# Reading a Nanobody Interface on a MarR-Family Regulator

## The target and its site

The target is a MarR-family EPS-associated transcriptional regulator from Pseudomonadota; proteins of this family typically bind DNA to control genes. The sequence may be one domain of it.

Target sequence: MTSRQAKIQEDTNYRVMRMLEENPDLTQRELAEKLGVSVGGLNYCLKALTEKGLVKMQNFANSKNKFGYVYVLTPRGIAEKAQLTGNFLKRKMEEYEALKAEIEALKKEVTKKPQQQESR

The site combines helix, strand and loop surfaces. Arg29, Lys47, Lys56 and Lys66 bring positive charge; Val39, Leu46, Met57, Phe60, Phe67, Tyr69 and Tyr71 bring greasy or aromatic surface. Several loop residues also expose backbone that can hydrogen-bond.

The binder is a nanobody, which reaches the target mainly through three loops: CDR1, CDR2 and CDR3. Numbering runs sequentially along each chain, not by an antibody scheme.

Starting binder: QVQLVESGGGLVQAGGSLRLSCAASGRTDSIIAMGWFRQAPGKEREFVAVVRLIDGSTDYAHSVKGRFTISRDNAKNTVYLQMNSLKPEDTAVYYCAVRDVELPSYDQLYWGQGTQVTVSS

Here is the predicted structure of the unmutated complex.
């Protein structure tokens, strides 16, 4: 496990927890679509979050059909999501600044004509 | 599409045991719960037991708790129902059911064709 893979997994976990908080009634299919991941990938992530105590299944009360359930954040999950918000924002701001710099460099290339005579 | 193949039903004396099995095949990566319902003649179909695939948790109808045990084999996408201390009132057609998140409603399930369990007094 690399440090880069750990950060990617942390961001994925954050995105799932945020989506659950904002969209408590969506099916796993709808959640996977909104996150841009496969249903299998979403289920893998939900299993990992459940094992960590950050998410739990919640059944319909008094339902004769106990096969249907939603995923909800636990109190620990709410706290963990809140702590991760700062890290996620920081990484997104870094991505924004890098993209902004690249776009500015490309704009200069489009408005400037190369003065160097070089065969390459 | 999910296909369900049930087996294990039959005739048994009261106090006896049976083990039902149900194998799921086809597109199974979106299944999140597997379990059993039953329907006695002239009665509505009723919940019996469920195992939830994400965490292995189980739940049972009150009438079978302590006598029936649901379990699964993740490698084979197969669920089992061990039925002990059977009573004549357990006589019913037992249906395998699975919850697949591709279905649009939380209450929608795929169903097997059913297997008859008959408990003689």
């Amino acid at each position: 496990m690399t440090s880069r893979q750990a950060k990617i997994q942390e961001d994925t976990n954050y995105r799932v927890m945020r989506m659950l908080e904002e969209n408590p009634d969506l099916t796993q299919r709808e959640l996977a679509e909104k996150l841009g991941v496969s249903v299998g990938g979403l289920n893998y992530c939900l299993k990992a979050l459940t094992e960590k105590g950050l998410v739990k299944m919640q059944n319909f009360a008094n339902s004769k059909n106990k096969f249907g359930y939603v995923y909800v954040l636990t109190p620990r999950g709410i706290a963990e999501k809140a702590q991760l918000t700062g890290n996620f924002l920081k990484r997104k701001m870094e991505e924004y600044e890098a993209l902004k710099a690249e776009i500015e460099a490309l704009k200069k290339e489009v408005t400037k004509k190369p003065q160097q005579q070089e065969s390459r | 599409q999910v296909q369900l193949v049930e087996s294990g039903g039959g005739l048994v004396q009261a106090g006896g045991s049976l083990r039902l099995s149900c194998a799921a095949s086809g597109r199974t990566d979106s299944i999140i719960a597997m379990g059993w319902f039953r329907q006695a003649p002239g009665k509505e179909r009723e919940f019996v037991a469920v195992v939830r695939l994400i965490d292995g948790s189980t739940d049972y109808a009150h009438s079978v708790k302590g006598r029936f045990t649901i379990s699964r084999d993740n490698a084979k996408n197969t669920v089992y129902l061990q039925m002990n201390s059977l009573k004549p009132e357990d006589t019913a057609v037992y249906y395998c059911a699975v919850r697949d998140v591709e279905l649009p409603s939380y209450d929608q399930l795929y169903w097997g064709q059913g297997t008859q369990v008959t408990v003689s007094s």

Structures and binding verdicts alike are computed here; none is measured. Each candidate changes the incumbent, the best design so far, and replaces it only if it is predicted to bind better.

## CDR1, CDR2 and the reach of CDR3

Candidate 1 combines Ile32Leu, Gly35Asn, Ser57Leu and Leu109Ile. In the incumbent, Ile32 in CDR1 packs against the target's Tyr69 and hydrogen-bonds to it through its own backbone. Leu109 in CDR3 rests on the target's Phe67, Gly35 grazes Phe67, and Ser57 in CDR2 grazes the target's Met57. With respect to the target, does this variant bind more tightly than the incumbent?

Result: No; binding is predicted to be weaker. The model finds no reliable placement, so no new contacts can be read. Asn35 may be too bulky where glycine sat, but the four swaps cannot be separated.

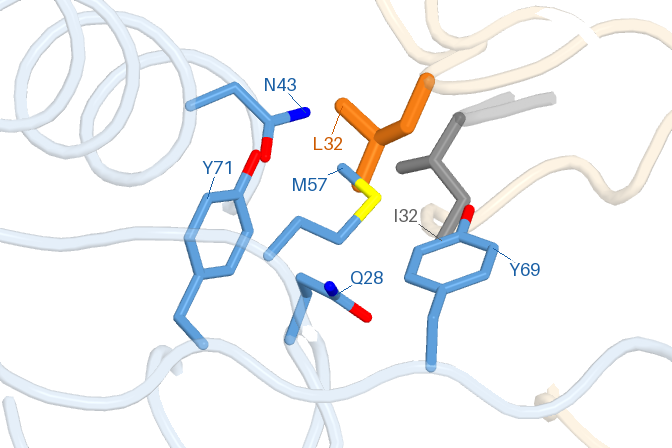
Close-up of the binder's Ile32Leu swap, old side chain gray and new one orange, with target residues Gln28, Asn43, Met57, Tyr69 and Tyr71 in blue. Each close-up shows one of several predicted models, with close polar atoms joined by dashes; only those that persist from model to model count as bonds in the text.

Candidate 2 combines Arg52His, Pro104Leu and Tyr106Glu. Arg52 in CDR2 packs on the target's Met57 and Tyr69, and its side chain hydrogen-bonds to the backbone of Lys66. In CDR3, Pro104 grazes the target's Thr27 and Tyr106 packs on Phe60. Do these swaps weaken or strengthen binding to the target?

Result: Neither; binding is predicted to hold steady. His52 keeps the Lys66 hydrogen bond and the Tyr69 packing, adds a hydrogen bond to Tyr69, and loses Met57. Leu104 grazes Arg29, while Glu106 still meets Phe60. Binder Asp29 gains a backbone hydrogen bond to the target's Asn43. Histidine, also polar, probably covers much of arginine's role.

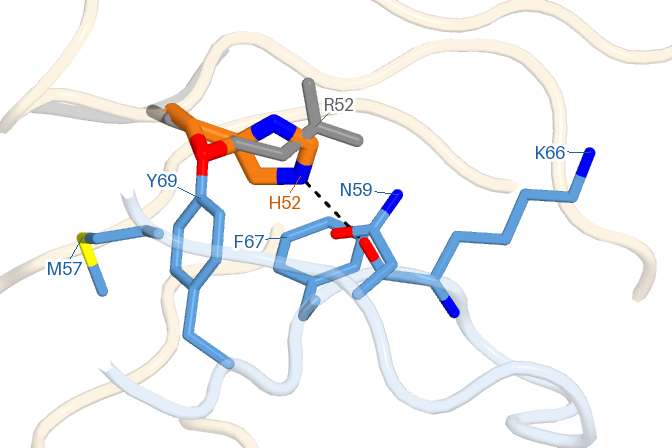
Close-up of the binder's Arg52His swap, with target residues Met57, Asn59, Lys66, Phe67 and Tyr69.

Candidate 3 is a single swap, Glu102Ser. Glu102 in CDR3 forms a salt bridge with the target's Arg29. If Glu102Ser were adopted, would it be worth keeping for binding purposes?

Result: Not especially; predicted binding barely changes. Ser102 only grazes Arg29, since it has no charge to pair with it. Meanwhile, the side chain of Tyr106 gains a hydrogen bond to the backbone of the target's Thr27, which may offset the loss.

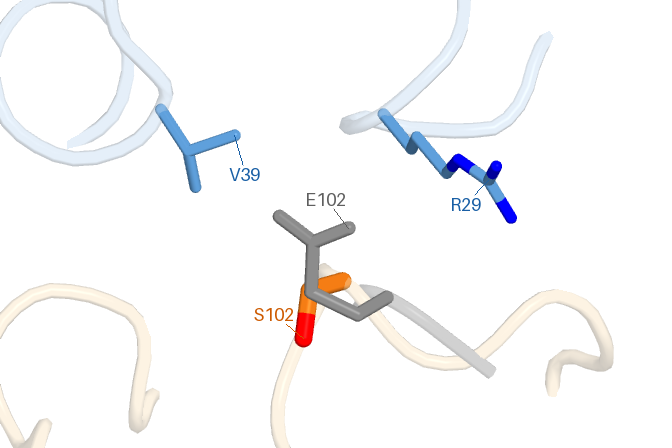
Close-up of the binder's Glu102Ser swap, with target residues Arg29 and Val39.

Candidate 4 is Pro104Asn. The incumbent's Pro104 lightly touches the target's Thr27. Does binding survive Pro104Asn intact?

Result: Yes, intact, by prediction. Asn104 hydrogen-bonds to Arg29, and Tyr106 gains packing on Gly68 and a hydrogen bond to the backbone of Thr27. However, Glu102 loses its salt bridge with Arg29. The new polar contacts probably balance the lost charge pair.

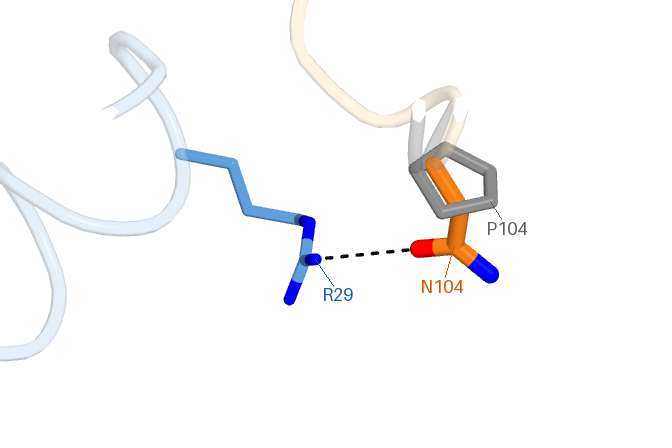
Close-up of the binder's Pro104Asn swap beside the target's Arg29.

## CDR2 and the base of CDR3

Candidate 5 combines Val50Ala, Asp107Pro and Leu109Asn. Val50 in CDR2 packs on the target's Lys66 and Phe67, Asp107 in CDR3 makes a backbone hydrogen bond to Asn65, and Leu109 lies against Phe67. Could I trouble you to assess whether the trio gives a better or a worse binder?

Result: A worse binder, as predicted. No trustworthy pose emerges to show the new contacts. Smaller Ala50 and polar Asn109 probably offer Phe67 less greasy surface, though the trio leaves each swap's share unknown.

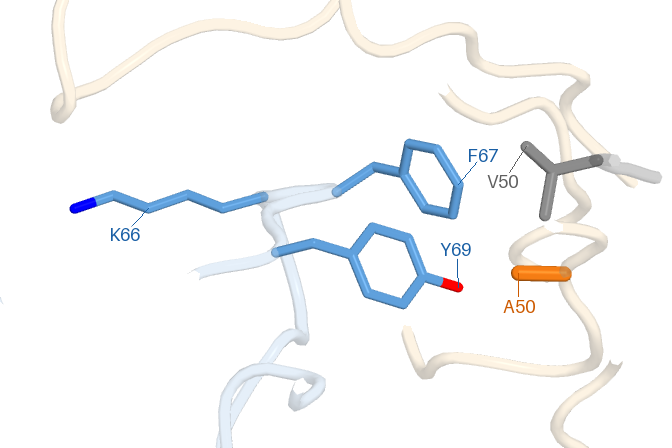
Close-up of the binder's Val50Ala swap, with target residues Lys66, Phe67 and Tyr69.

Candidate 6 combines Asp55Phe, Tyr106Val and Asp107Asn. Asp55 in CDR2 grazes the target's Met57, Tyr106 packs on Phe60, and Asp107 makes its backbone hydrogen bond to Asn65. With respect to the target, does this variant bind more tightly than the incumbent?

Result: No; predicted binding is essentially unchanged. Phe55 spreads over the target's Thr50, Lys56, Met57, Tyr69 and Tyr71, and binder Ile54 gains Asn43. Val106 meets Phe60 and Gly68, but Asn107 merely skims the stretch from Asn62 to Asn65. The added aromatic contact may be cancelled by the lost hydrogen bond.

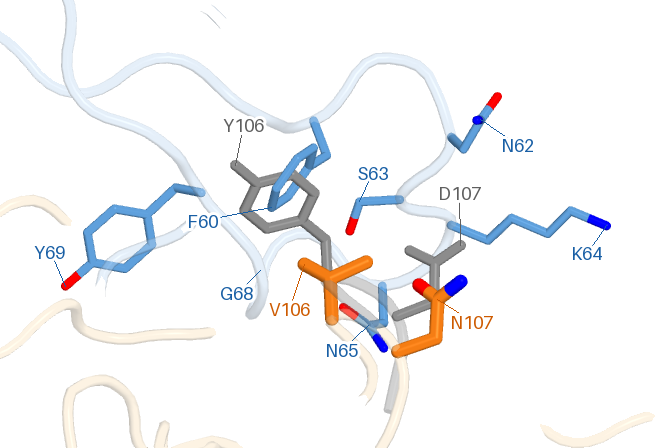
Close-up of the binder's Tyr106Val and Asp107Asn swaps, with target residues Phe60, Asn62, Ser63, Lys64, Asn65, Gly68 and Tyr69.

Candidate 7 combines Ser30Asp, Asp55Ser and Arg99Thr. Ser30 in CDR1 has no steady contact, Asp55 grazes the target's Met57, and Arg99 in CDR3 packs on Phe67. Do these swaps weaken or strengthen binding?

Result: They weaken it, by prediction. The variant's pose is too uncertain to interpret. Thr99 is much shorter than arginine and may cover Phe67 less well, but the other swaps could matter too.

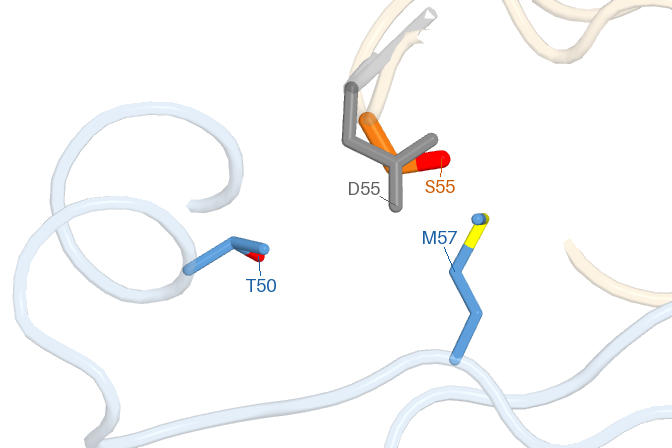
Close-up of the binder's Asp55Ser swap, the variant laid onto the earlier design's pose, with target residues Thr50 and Met57.

Candidate 8 combines Ala97Lys, Asp107Glu and Leu109Asn. Ala97 and Leu109, both in CDR3, pack on the target's Phe67, while Asp107 makes a backbone hydrogen bond to Asn65. If this set were adopted, would it be worth keeping?

Result: No, binding is predicted to decline with it. Again there is no dependable pose. A long, charged lysine probably suits the greasy face of Phe67 less than a small alanine, although the set does not isolate it.

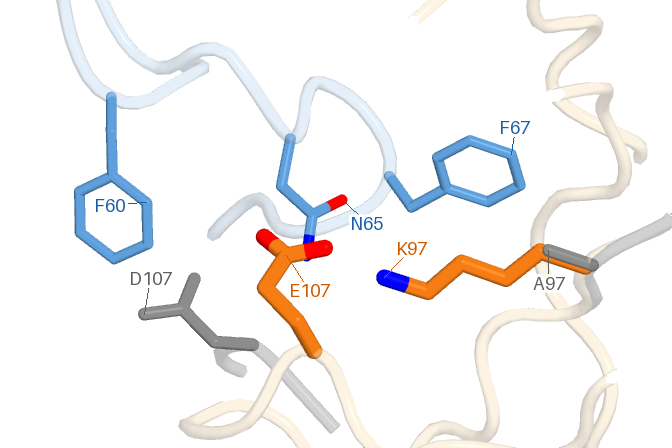
Close-up of the binder's Asp107Glu and Ala97Lys swaps, the variant laid onto the earlier design's pose, with target residues Phe60, Asn65 and Phe67.

## The middle of CDR3 and its neighbours

Candidate 9 is Val101Ala alone. Val101 in CDR3 brushes the target's Gln28, Arg29 and Val39. Does binding survive Val101Ala intact?

Result: Yes, and it is predicted to improve. Ala101 packs on Gln28, while binder Asp29 gains Gly40, and Ser30 and Glu102 both gain Val39. Glu102 gives up its salt bridge with Arg29. The smaller side chain may let its neighbours settle closer. This swap stands alone, so the gain is its own; Ala101 is carried forward.

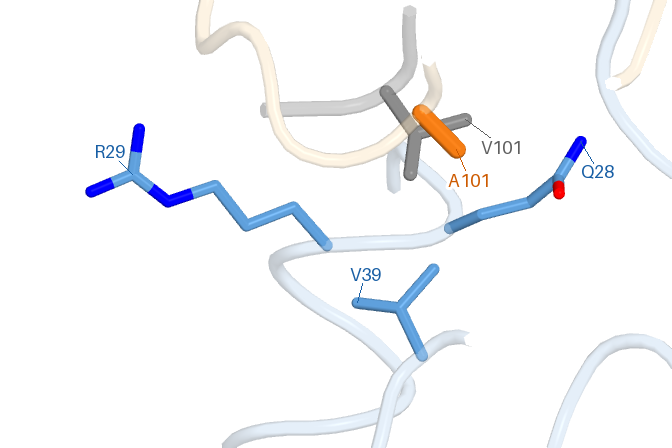
Close-up of the binder's Val101Ala swap, with target residues Gln28, Arg29 and Val39.

Candidate 10 combines Ser30Gly, Pro104Glu and Tyr106Gly. Ser30 now packs on the target's Val39, and Pro104 grazes Thr27 and Arg29. Tyr106 packs on Thr27, Phe60 and Val70, and its side chain hydrogen-bonds to the backbone of Asp25 and Thr27. Is the result a better or a worse binder?

Result: A worse binder, by prediction. Gly30 has no steady contact, Glu104 only grazes Arg29, and Gly106 just brushes Phe60 and Gly68. Binder Asp29 also loses Gly40. Glycine has no side chain to replace tyrosine's contacts, a likely part of the decline.

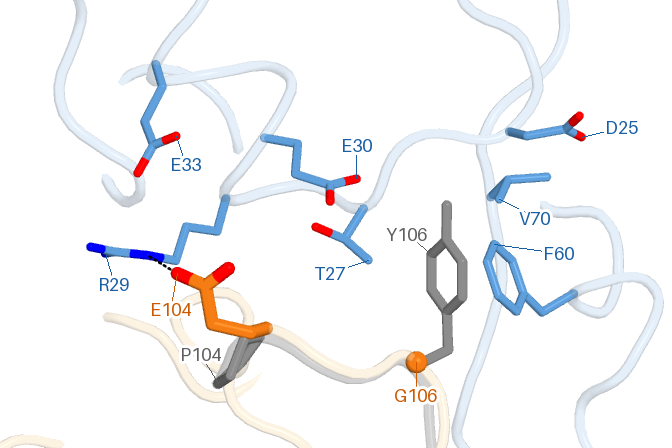
Close-up of the binder's Tyr106Gly and Pro104Glu swaps, with target residues Asp25, Thr27, Arg29, Glu30, Glu33, Phe60 and Val70.

Candidate 11 combines Ser30Met, Arg52Asn, Pro104Tyr and Tyr106Ser. The contacts at 30, 104 and 106 are those just described; Arg52 packs on the target's Met57 and Tyr69 and hydrogen-bonds to the backbone of Lys66. With respect to the target, does this variant bind more tightly?

Result: No; binding is predicted to be far weaker. The model cannot place it convincingly. Asn52 and Ser106 are both shorter than the residues they replace, so lost reach is a reasonable suspicion, not an isolated cause.

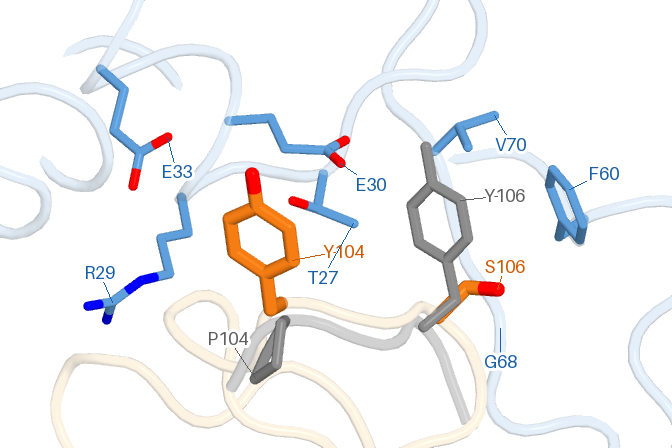
Close-up of the binder's Tyr106Ser and Pro104Tyr swaps, with target residues Thr27, Arg29, Glu30, Glu33, Phe60, Gly68 and Val70.

## All three loops

Candidate 12 combines Ser30Leu, Ile54Phe, Asp59Asn and Pro104Glu. Ser30 packs on the target's Val39, Ile54 in CDR2 on Thr50, Tyr69 and Tyr71, and Asp59 on Lys66; Pro104 grazes Thr27 and Arg29. Do these swaps weaken or strengthen binding?

Result: They strengthen it, by prediction. Leu30 shifts to Asn43, and Phe54 covers Asn43, Leu46, Lys47, Met57 and Tyr71. Glu104 packs on Arg29 and forms a salt bridge with it, while Asn59 grazes the target's Asn59 and Lys66. Elsewhere, Arg52 gains a hydrogen bond to the target's Asn59, Asp55 gains Met57, and Tyr106 gains a backbone hydrogen bond to Asn65; Asp29 loses Gly40 and Ala33 loses Phe67. Broader aromatic contact from Phe54 probably helps, but credit belongs to the set. All four swaps are carried forward.

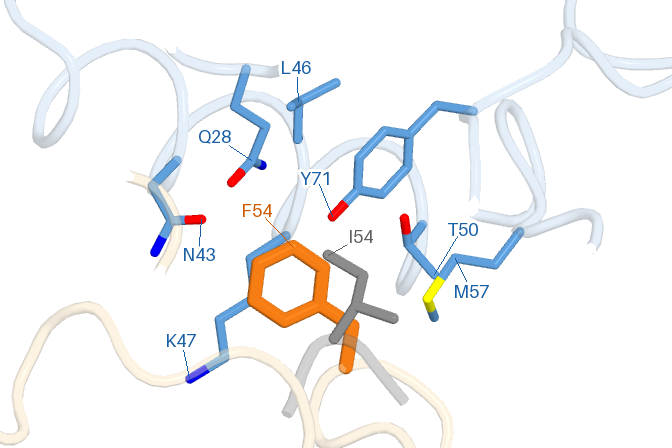
Close-up of the binder's Ile54Phe swap, with target residues Gln28, Asn43, Leu46, Lys47, Thr50, Met57 and Tyr71.

Candidate 13 combines Ile32Thr, Tyr106Arg and Leu109Phe. Ile32 packs on the target's Tyr69 and hydrogen-bonds to it through its backbone. Leu109 packs on Asn65 and Phe67. Tyr106 packs on Asp25, Thr27, Phe60, Gly68 and Val70; its side chain hydrogen-bonds to the backbone of Asp25, Leu26 and Thr27, and its own backbone to Asn65. If this set were adopted, would it be worth keeping?

Result: Yes, binding is predicted to improve with it. Thr32 hydrogen-bonds to Tyr69 through its side chain, and Phe109 stays on Phe67. Arg106 packs on Phe60 and hydrogen-bonds to the backbone of Asp25, Leu26 and Tyr69. Ala33 regains Phe67, and Arg52 adds hydrogen bonds to the backbone of Phe67 and Gly68, while Asp107 loses Asn65. Arginine's long polar side chain plausibly suits this exposed backbone, though no swap is isolated. All three are carried forward.

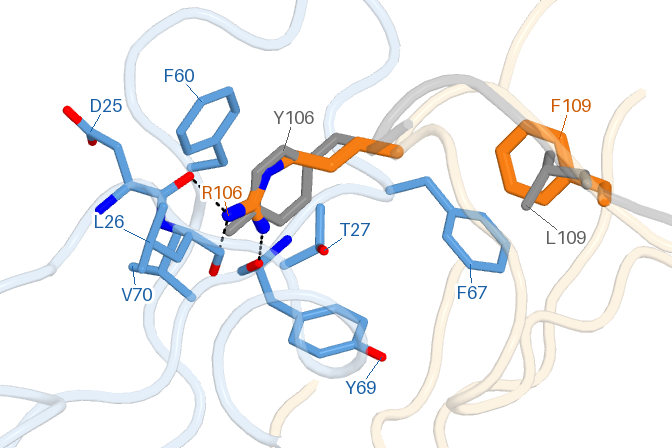
Close-up of the binder's Tyr106Arg and Leu109Phe swaps, with target residues Asp25, Leu26, Thr27, Phe60, Phe67, Tyr69 and Val70.

Candidate 14 combines Thr32Trp, Asn59Tyr and Ala101Gln. Thr32 hydrogen-bonds to the target's Tyr69, Asn59 packs on Lys66 and hydrogen-bonds to its backbone, and Ala101 packs on Asn43. Does binding survive these swaps intact?

Result: No, it is predicted to weaken greatly. No credible pose is available. All three new side chains are larger, so crowding is a fair guess.

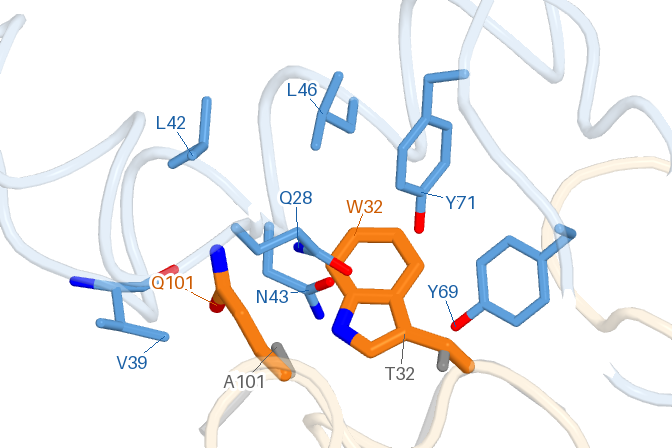
Close-up of the binder's Thr32Trp and Ala101Gln swaps, the variant laid onto the earlier design's pose, with target residues Gln28, Val39, Leu42, Asn43, Leu46, Tyr69 and Tyr71.

Candidate 15 combines Thr32Ile, Phe54Ile, Asn59Asp and Phe109Leu, returning four positions to their starting residues. Thr32 and Asn59 make the contacts just described, Phe54 covers the target's Asn43, Leu46, Lys47, Thr50, Met57 and Tyr71, and Phe109 packs on Phe67. Is this a better or a worse binder?

Result: A much worse binder, by prediction. Ile32 recovers its packing and backbone hydrogen bond to Tyr69, and Leu109 keeps Phe67. Ile54 gains Tyr69 but loses Asn43 and Leu46; Asp59 keeps only its packing on Lys66. Leu30 trades Asn43 for Val39, Val50 gains Lys66, and Arg99 gains Gly68. Arg52 loses its hydrogen bonds to the backbone of Phe67 and Gly68. Fewer polar contacts may contribute, but the contacts do not fully explain so large a drop.

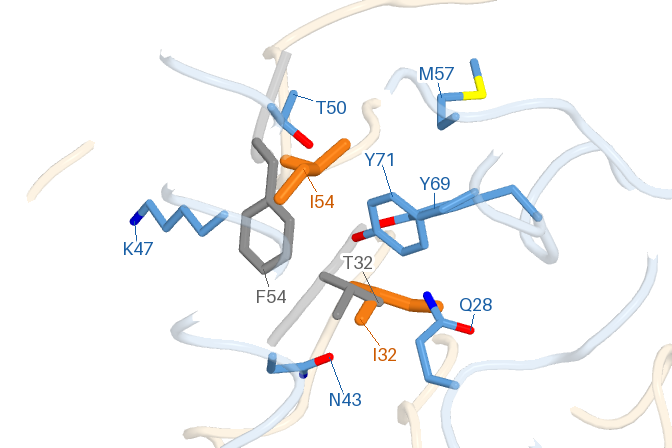
Close-up of the binder's Phe54Ile and Thr32Ile swaps, with target residues Gln28, Asn43, Lys47, Thr50, Met57, Tyr69 and Tyr71.

## The best design

Candidate 13 remains the incumbent and is the best design overall. It is predicted to bind far better than the starting binder, with moderate confidence in its modelled interface.

Best binder: QVQLVESGGGLVQAGGSLRLSCAASGRTDLITAMGWFRQAPGKEREFVAVVRLFDGSTNYAHSVKGRFTISRDNAKNTVYLQMNSLKPEDTAVYYCAVRDAELESRDQFYWGQGTQVTVSS

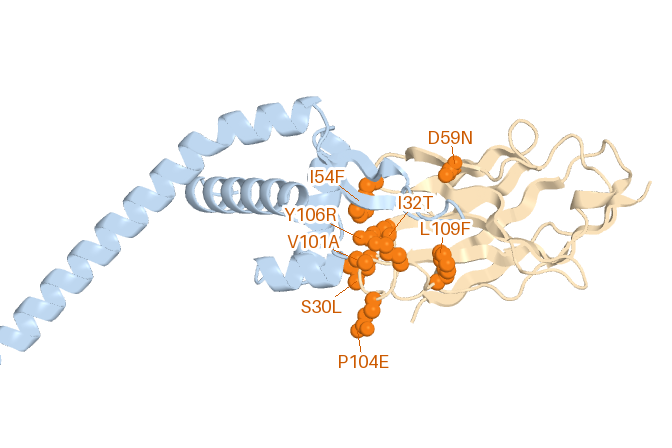
The whole final complex, target pale blue and binder pale orange, with side chains that differ from the start shown as orange spheres.

## What this target wants from a binder

The predictions favor a broad aromatic side chain at binder position 54, over the target's Asn43, Leu46, Lys47, Met57 and Tyr71. They favor a greasy residue at 109 against Phe67: phenylalanine sits in the best design, while both sets containing asparagine there decline.

At 52, a long polar side chain suits the exposed backbone from Lys66 to Gly68; histidine is tolerated in one early set. At 106, arginine serves the backbone of Asp25, Leu26 and Tyr69. Tyrosine also works there, whereas the sets with glycine or serine fall. Small polar residues fit at 32, beside Tyr69, and at 59, beside Lys66.

Position 101 favors a small residue, and alanine over valine is the clearest lesson because it was tested alone. Glutamate at 104 can pair with Arg29, but it appears in both a declining and an improving set, so its value seems to depend on its surroundings. The charge at 102 looks dispensable, at least in the starting design.

The predictions advise against bulk at 32, 59 and 101 together, and caution against lysine at 97 or a shortened side chain at 99. Most of these swaps were tested in groups, so these remain leads to test one at a time.